Mutating an antibody Fv against thioredoxin

The target was bacterial thioredoxin: MAENIVVLSDANFDNEVGQSDLPVLVDFWAPWCGPCLMVAPVVEKLAEEYKGKCKFGKLNVDENPVTAGRFGIRSIPTLILFKDGQIVDKVIGAVPKETIEEMIKKAL

The starting Fv, numbered sequentially along each chain: VH: QVQLQQSGAEVKKPGSSVKVSCKASGGIFIYSSISWVRQAPGQGLEWMGGILPFYGTANYAQKFQGRVTITADESTSTAYMELSSLRSEDTAVYYCAQEDNLGPGLEYWGKGTLVTVSS VL: SYVLTQPPSASGTPGQRVAISCSGSNSNGGGVIVHWYQQLPGAAPKLLIYSGDRRPSGVPDRFSGSNSGTSASLAISRLQSEDEADYYCAALDFGSRVDVFGGGTKVTVL

All structures and outcomes here were computed by a predictive model, and none was measured at the bench.

Variant 1 combined VH Y31I + VL N26Y. Y31 in CDR-H1 had grazed target I92, and N26 in CDR-L1 had grazed target P65 and V66. The calculation was essentially indifferent, and the baseline stood. Both new side chains settled against those same residues and VL F94 reached target S75 and I76, but VH L102 left target I87. Gains and losses may have cancelled.

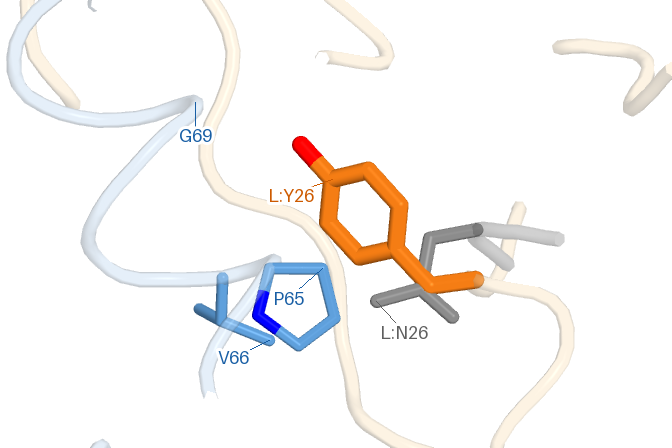
VL N26Y beside target P65, V66 and G69, with the old side chain gray, the new one orange and target residues blue. The close-ups each come from a single predicted structure, whose polar contacts are dashed; some don't hold up in repeat predictions, and the text doesn't count them.

Variant 2 was VL R97F, at a CDR-L3 residue that had only brushed target W32. It was strongly disfavored by the calculation. The Fv could no longer be placed reliably, which losing so faint a contact does not explain.

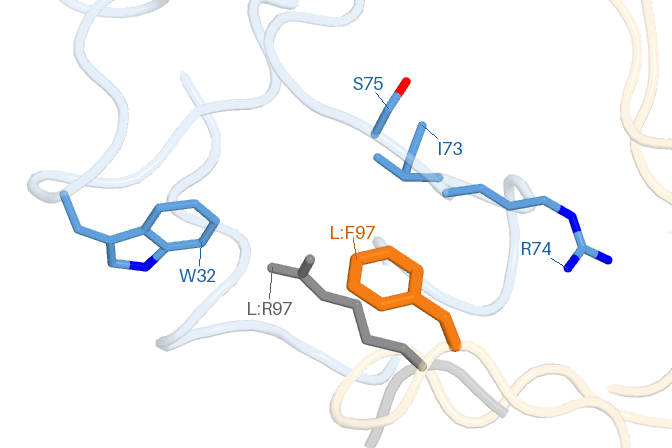
VL R97F with target W32, I73, R74 and S75.

Variant 3 paired VH E99Y + VL G31S. E99 in CDR-H3 had formed a salt bridge with target R74, while G31 in CDR-L1 lay lightly against target V66. The pair was predicted to destabilize the complex severely, and no dependable binding mode emerged. Tyrosine cannot balance arginine's charge, a plausible cause, although G31S may have contributed.

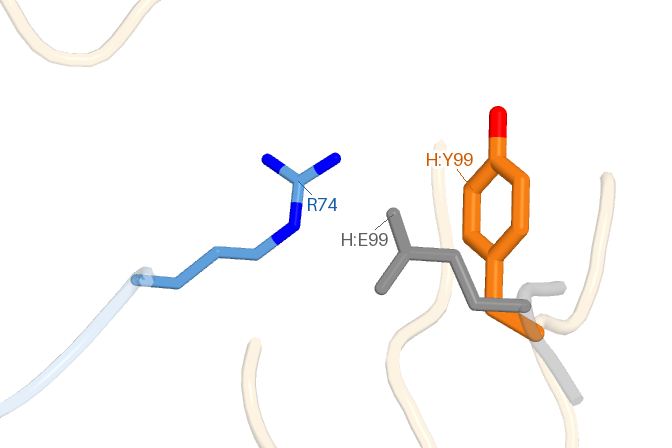
VH E99Y near target R74, overlaid on the baseline pose.

Variant 4 introduced VH P104S + VL F94P. P104 in CDR-H3 had rested on target F71, and F94 in CDR-L3 had lain against target V61, A68, I73 and R74. The calculation heavily disfavored it and gave no trustworthy arrangement. Both mutations removed nonpolar surface and changed where proline constrained the loops, so either could have been responsible.

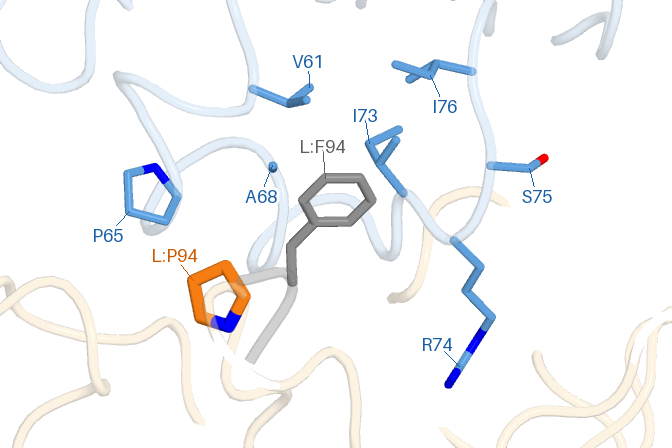
VL F94P overlaid on the baseline pose, with target V61, A68, I73 and R74 among the residues drawn.

Variant 5 was VL R54Q, in CDR-L2, where arginine had hydrogen-bonded to the backbone of target G85. This mutation was predicted to stabilize the complex and entered the baseline. Q54 hydrogen-bonded to target Q86 instead, while VH N101 lost its backbone hydrogen bond to target K90. A shorter, neutral amide, able to donate and accept hydrogen bonds, apparently suited this strand better.

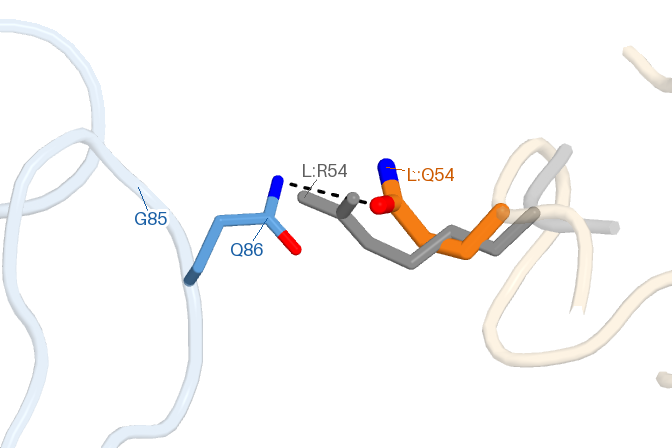
VL R54Q beside target G85 and Q86.

Variant 6 carried VH F54A + VL D99Y. F54 in CDR-H2 had covered target I92, and D99 in CDR-L3 had made another salt bridge to target R74. The variant was strongly disfavored, with its placement left uncertain. A hydrophobic contact and a charge pair were removed together, so their costs could not be separated.

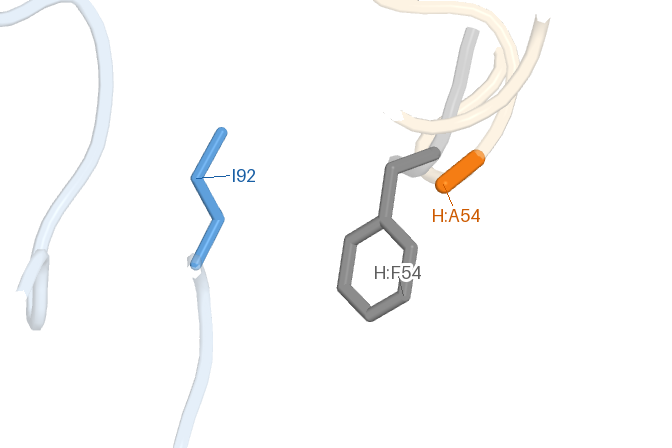
VH F54A near target I92, overlaid on the baseline pose.

Variant 7 tested VL G31K + VL D99H, replacing the glycine that skimmed target V66 and the aspartate paired with target R74. It was disfavored by the calculation. The Fv adopted a different pose, in which neither new residue kept a consistent target contact. Histidine, mostly neutral, was probably a poor substitute for a carboxylate, though the added lysine may also have mattered.

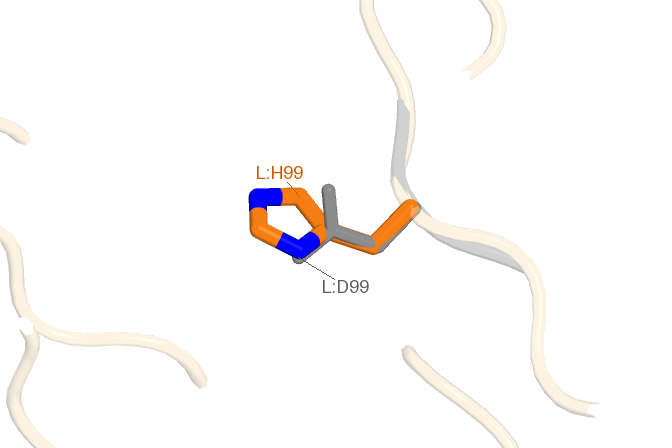
VL D99H, with the old binder overlaid on the new pose and no target residue close enough to draw.

Variant 8 joined VH Y31F + VL D99G. Y31 had been marginally in touch with target I92, and D99 salt-bridged to target R74. A large destabilization was predicted, and the model settled on no reliable complex. Y31F removed only a hydroxyl, making the lost acid the likelier cause. Three different replacements of VL D99 had now fared poorly, though never alone.

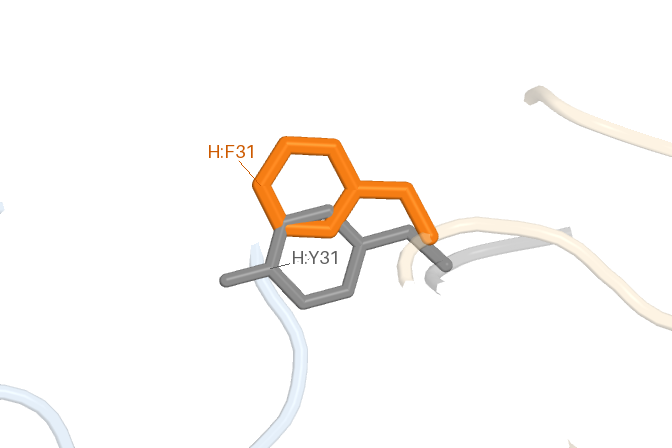
VH Y31F overlaid on the baseline pose, with no target residue close enough to draw.

Variant 9 made two CDR-H3 mutations, VH E99D + VH N101D. E99 had paired with target R74, and N101 had just reached target K90. The calculation strongly disfavored the result and could not position the Fv with confidence. Aspartate keeps glutamate's charge but is one methylene shorter, so it may have fallen short of R74. The extra charge at 101 was another possible cause.

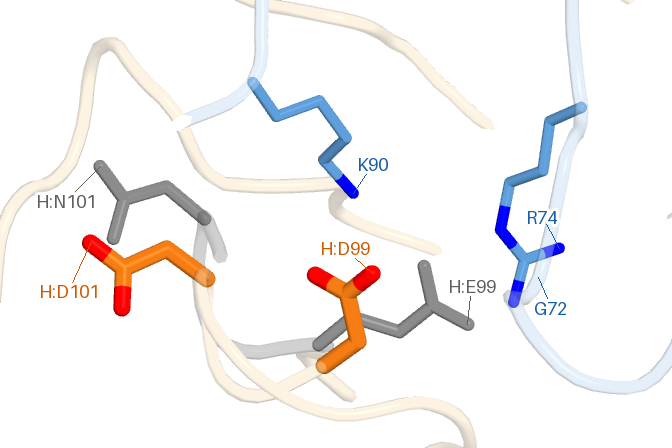
VH E99D + VH N101D with target G72, R74 and K90.

Variant 10 combined VH N101D + VL I33V. N101 had grazed target K90, and I33 in CDR-L1 had leaned on V66 and R70 of the target helix. The calculation favored this pair, and both were carried forward. D101 still only grazed K90, V33 kept R70 alone, and VH L52 and F54 loosened from target I92. These contacts did not explain the gain. The tolerance of N101D here did, however, point toward E99D as the problem in variant 9.

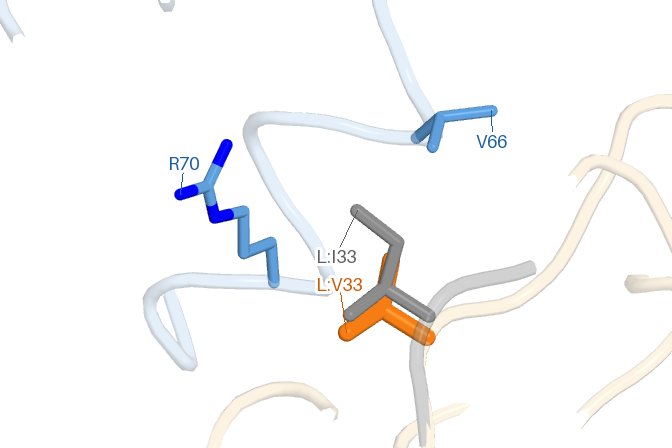
VL I33V beside target V66 and R70.

Variant 11 was VH L52A + VL Q54L. L52 in CDR-H2 had by now only a light contact with target S75, while Q54 hydrogen-bonded to target Q86. The variant was predicted to be far less stable and yielded no credible pose. Leucine's side chain cannot supply that hydrogen bond, and alanine may have left CDR-H2 poorly supported.

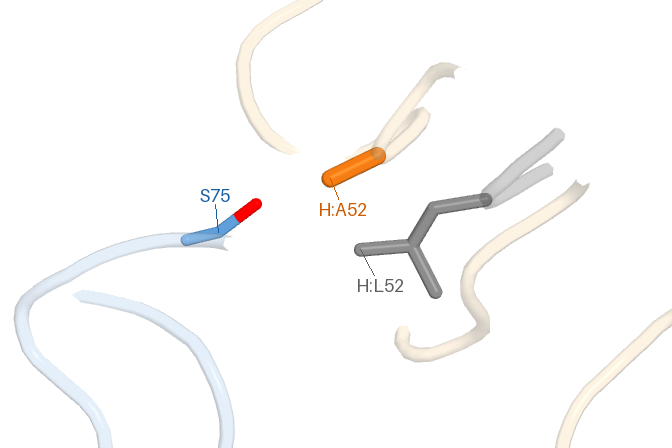
VH L52A near target S75.

Variant 12 was VL V32F, at a CDR-L1 position with no persistent target contact. It was heavily disfavored. Phenylalanine made no lasting contact either, so the interface offered no explanation, although an indirect effect on loop shape was conceivable.

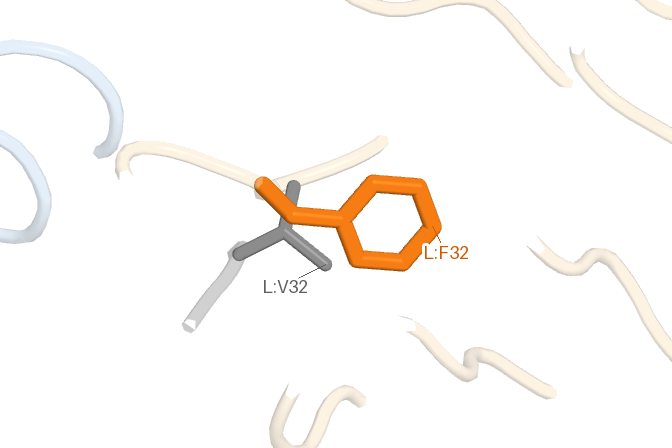
VL V32F, with no target residue close enough to draw.

Variant 13 brought VL G30D + VL V34A into CDR-L1. G30 had brushed target V66, and V34 had no regular partner on the target. The pair was predicted to stabilize the complex and joined the baseline. D30 lay against target P65, while A34 stayed out of contact. VL H35 gained a hydrogen bond to the backbone of target G69, VH S33 gained one to target R74, and VL F94 reached target S75. Together the mutations may have reseated the loop along the helix.

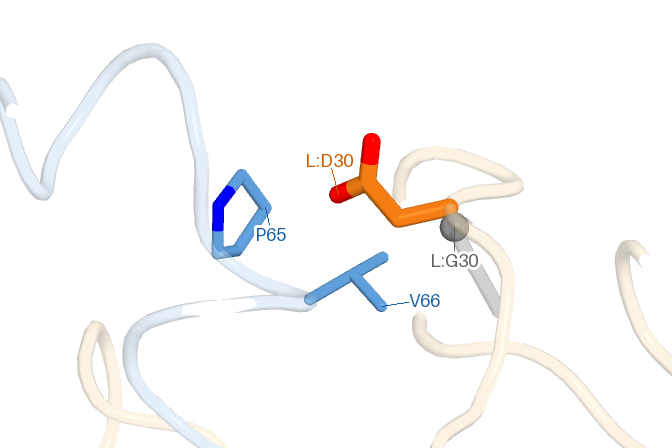
VL G30D beside target P65 and V66.

Variant 14 paired VL G31F + VL F94P. G31 had skimmed target V66, whereas F94 had spanned target V61 and the loop from I73 to I76. The calculation disfavored it by a wide margin. F31 still only skimmed V66, and P94 touched target P65 and A68 instead of the loop. VL V33 lost target V66, and VL H35 its bond to target G69. As in variant 4, proline probably could not replace the aromatic ring, though it was never tested alone.

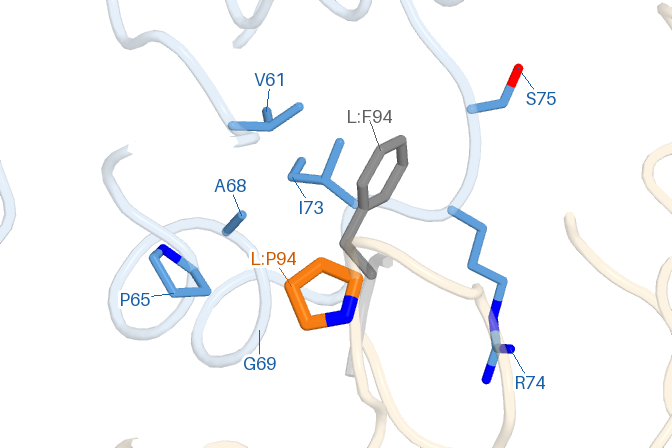
VL F94P with target V61, P65, A68, I73, R74 and S75 among the residues drawn.

Variant 15 carried VL V33Y + VL L92K. V33 had contacted target V66 and R70, and L92 in CDR-L3 had rested against target G72 and R74. The predicted destabilization was large. Y33 kept those helix contacts and hydrogen-bonded to target D14, but K92 put a positive charge beside R74. Other contacts shifted, and the bond from VL H35 to target G69 disappeared. Charge repulsion likely outweighed the additions.

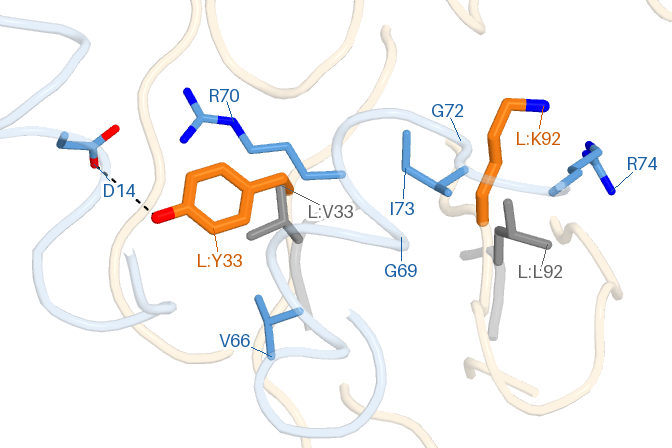
VL V33Y + VL L92K with target D14, V66, R70, G72 and R74 among the residues drawn.

Variant 16 combined VH Y55N + VL V32F. Y55 in CDR-H2 had lain across target S75 and I92, and V32 now grazed target V66. This variant was favored by the calculation and became the baseline. N55 only brushed S75, and F32 only brushed V66. VH Y31 gained contact with target K90 and V91, including a backbone hydrogen bond to K90, while VH S33 lost its bond to target R74 and VL F94 left target S75. Removing the bulky Y55 may have let CDR-H1 approach the strand. Since V32F alone had been disfavored in variant 12, its effect seemed to depend on the surrounding sequence.

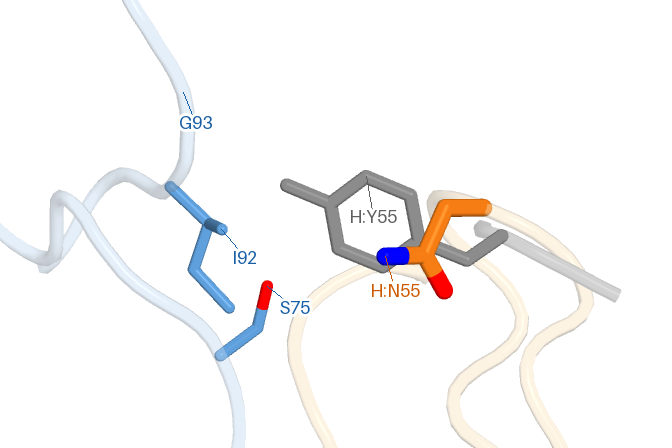
VH Y55N with target S75, I92 and G93.

Variant 17 was VL S51G + VL F94W. S51 in CDR-L2 had touched target R70 and hydrogen-bonded to its backbone, and F94 had covered target V61, I73, R74 and I76. Predicted stability was about unchanged, so the baseline was retained. W94 kept those contacts, added target A68 and hydrogen-bonded to target D62, while VH N55 bonded to target S75. G51 gave up the serine's hydrogen bond, VL H35 lost target G69, and VH L102 lost target V88. The larger ring's gains may have offset these losses.

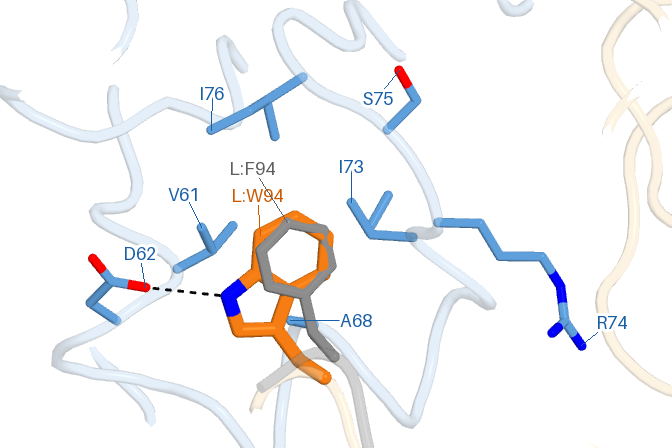
VL F94W with target V61, D62, A68, I73, R74, S75 and I76.

The best design was variant 16, which the calculation strongly favored over the start and modelled with a confident interface. It carried VH Y55N + VH N101D and VL G30D + VL V32F + VL I33V + VL V34A + VL R54Q.

Its sequence: VH: QVQLQQSGAEVKKPGSSVKVSCKASGGIFIYSSISWVRQAPGQGLEWMGGILPFNGTANYAQKFQGRVTITADESTSTAYMELSSLRSEDTAVYYCAQEDDLGPGLEYWGKGTLVTVSS VL: SYVLTQPPSASGTPGQRVAISCSGSNSNGDGFVAHWYQQLPGAAPKLLIYSGDQRPSGVPDRFSGSNSGTSASLAISRLQSEDEADYYCAALDFGSRVDVFGGGTKVTVL

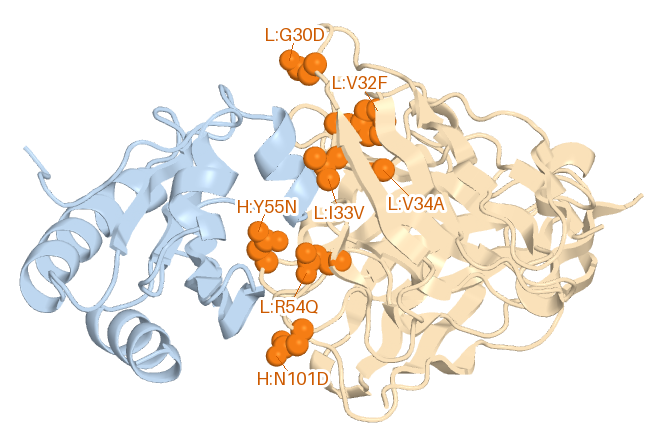
The final complex, with the target pale blue, the binder pale orange and side chains differing from the start as orange spheres.

The predictions favored surrounding target R74 with the acids VH E99 and VL D99 and the nonpolar VL L92, while an aromatic ring at VL 94 covered target V61, I73 and I76. Along the target strand, they favored VH Y31 against K90 to I92, hydrophobic VH L52 and F54 on I92, VH L102 on V88 and D89, and the neutral amide of VL Q54 at Q86. On the target helix, the preferred design placed VL D30 on P65, compact VL V33 on R70 and VH P104 on F71, with VL H35 and S51 hydrogen-bonding to the backbone.

The calculation disfavored variants that removed or shortened an acid at R74, put lysine beside it, or placed proline at VL 94, although each of these came with a second mutation. Phenylalanine at VL 97 was disfavored on its own, so even a residue with little target contact was not necessarily free to change.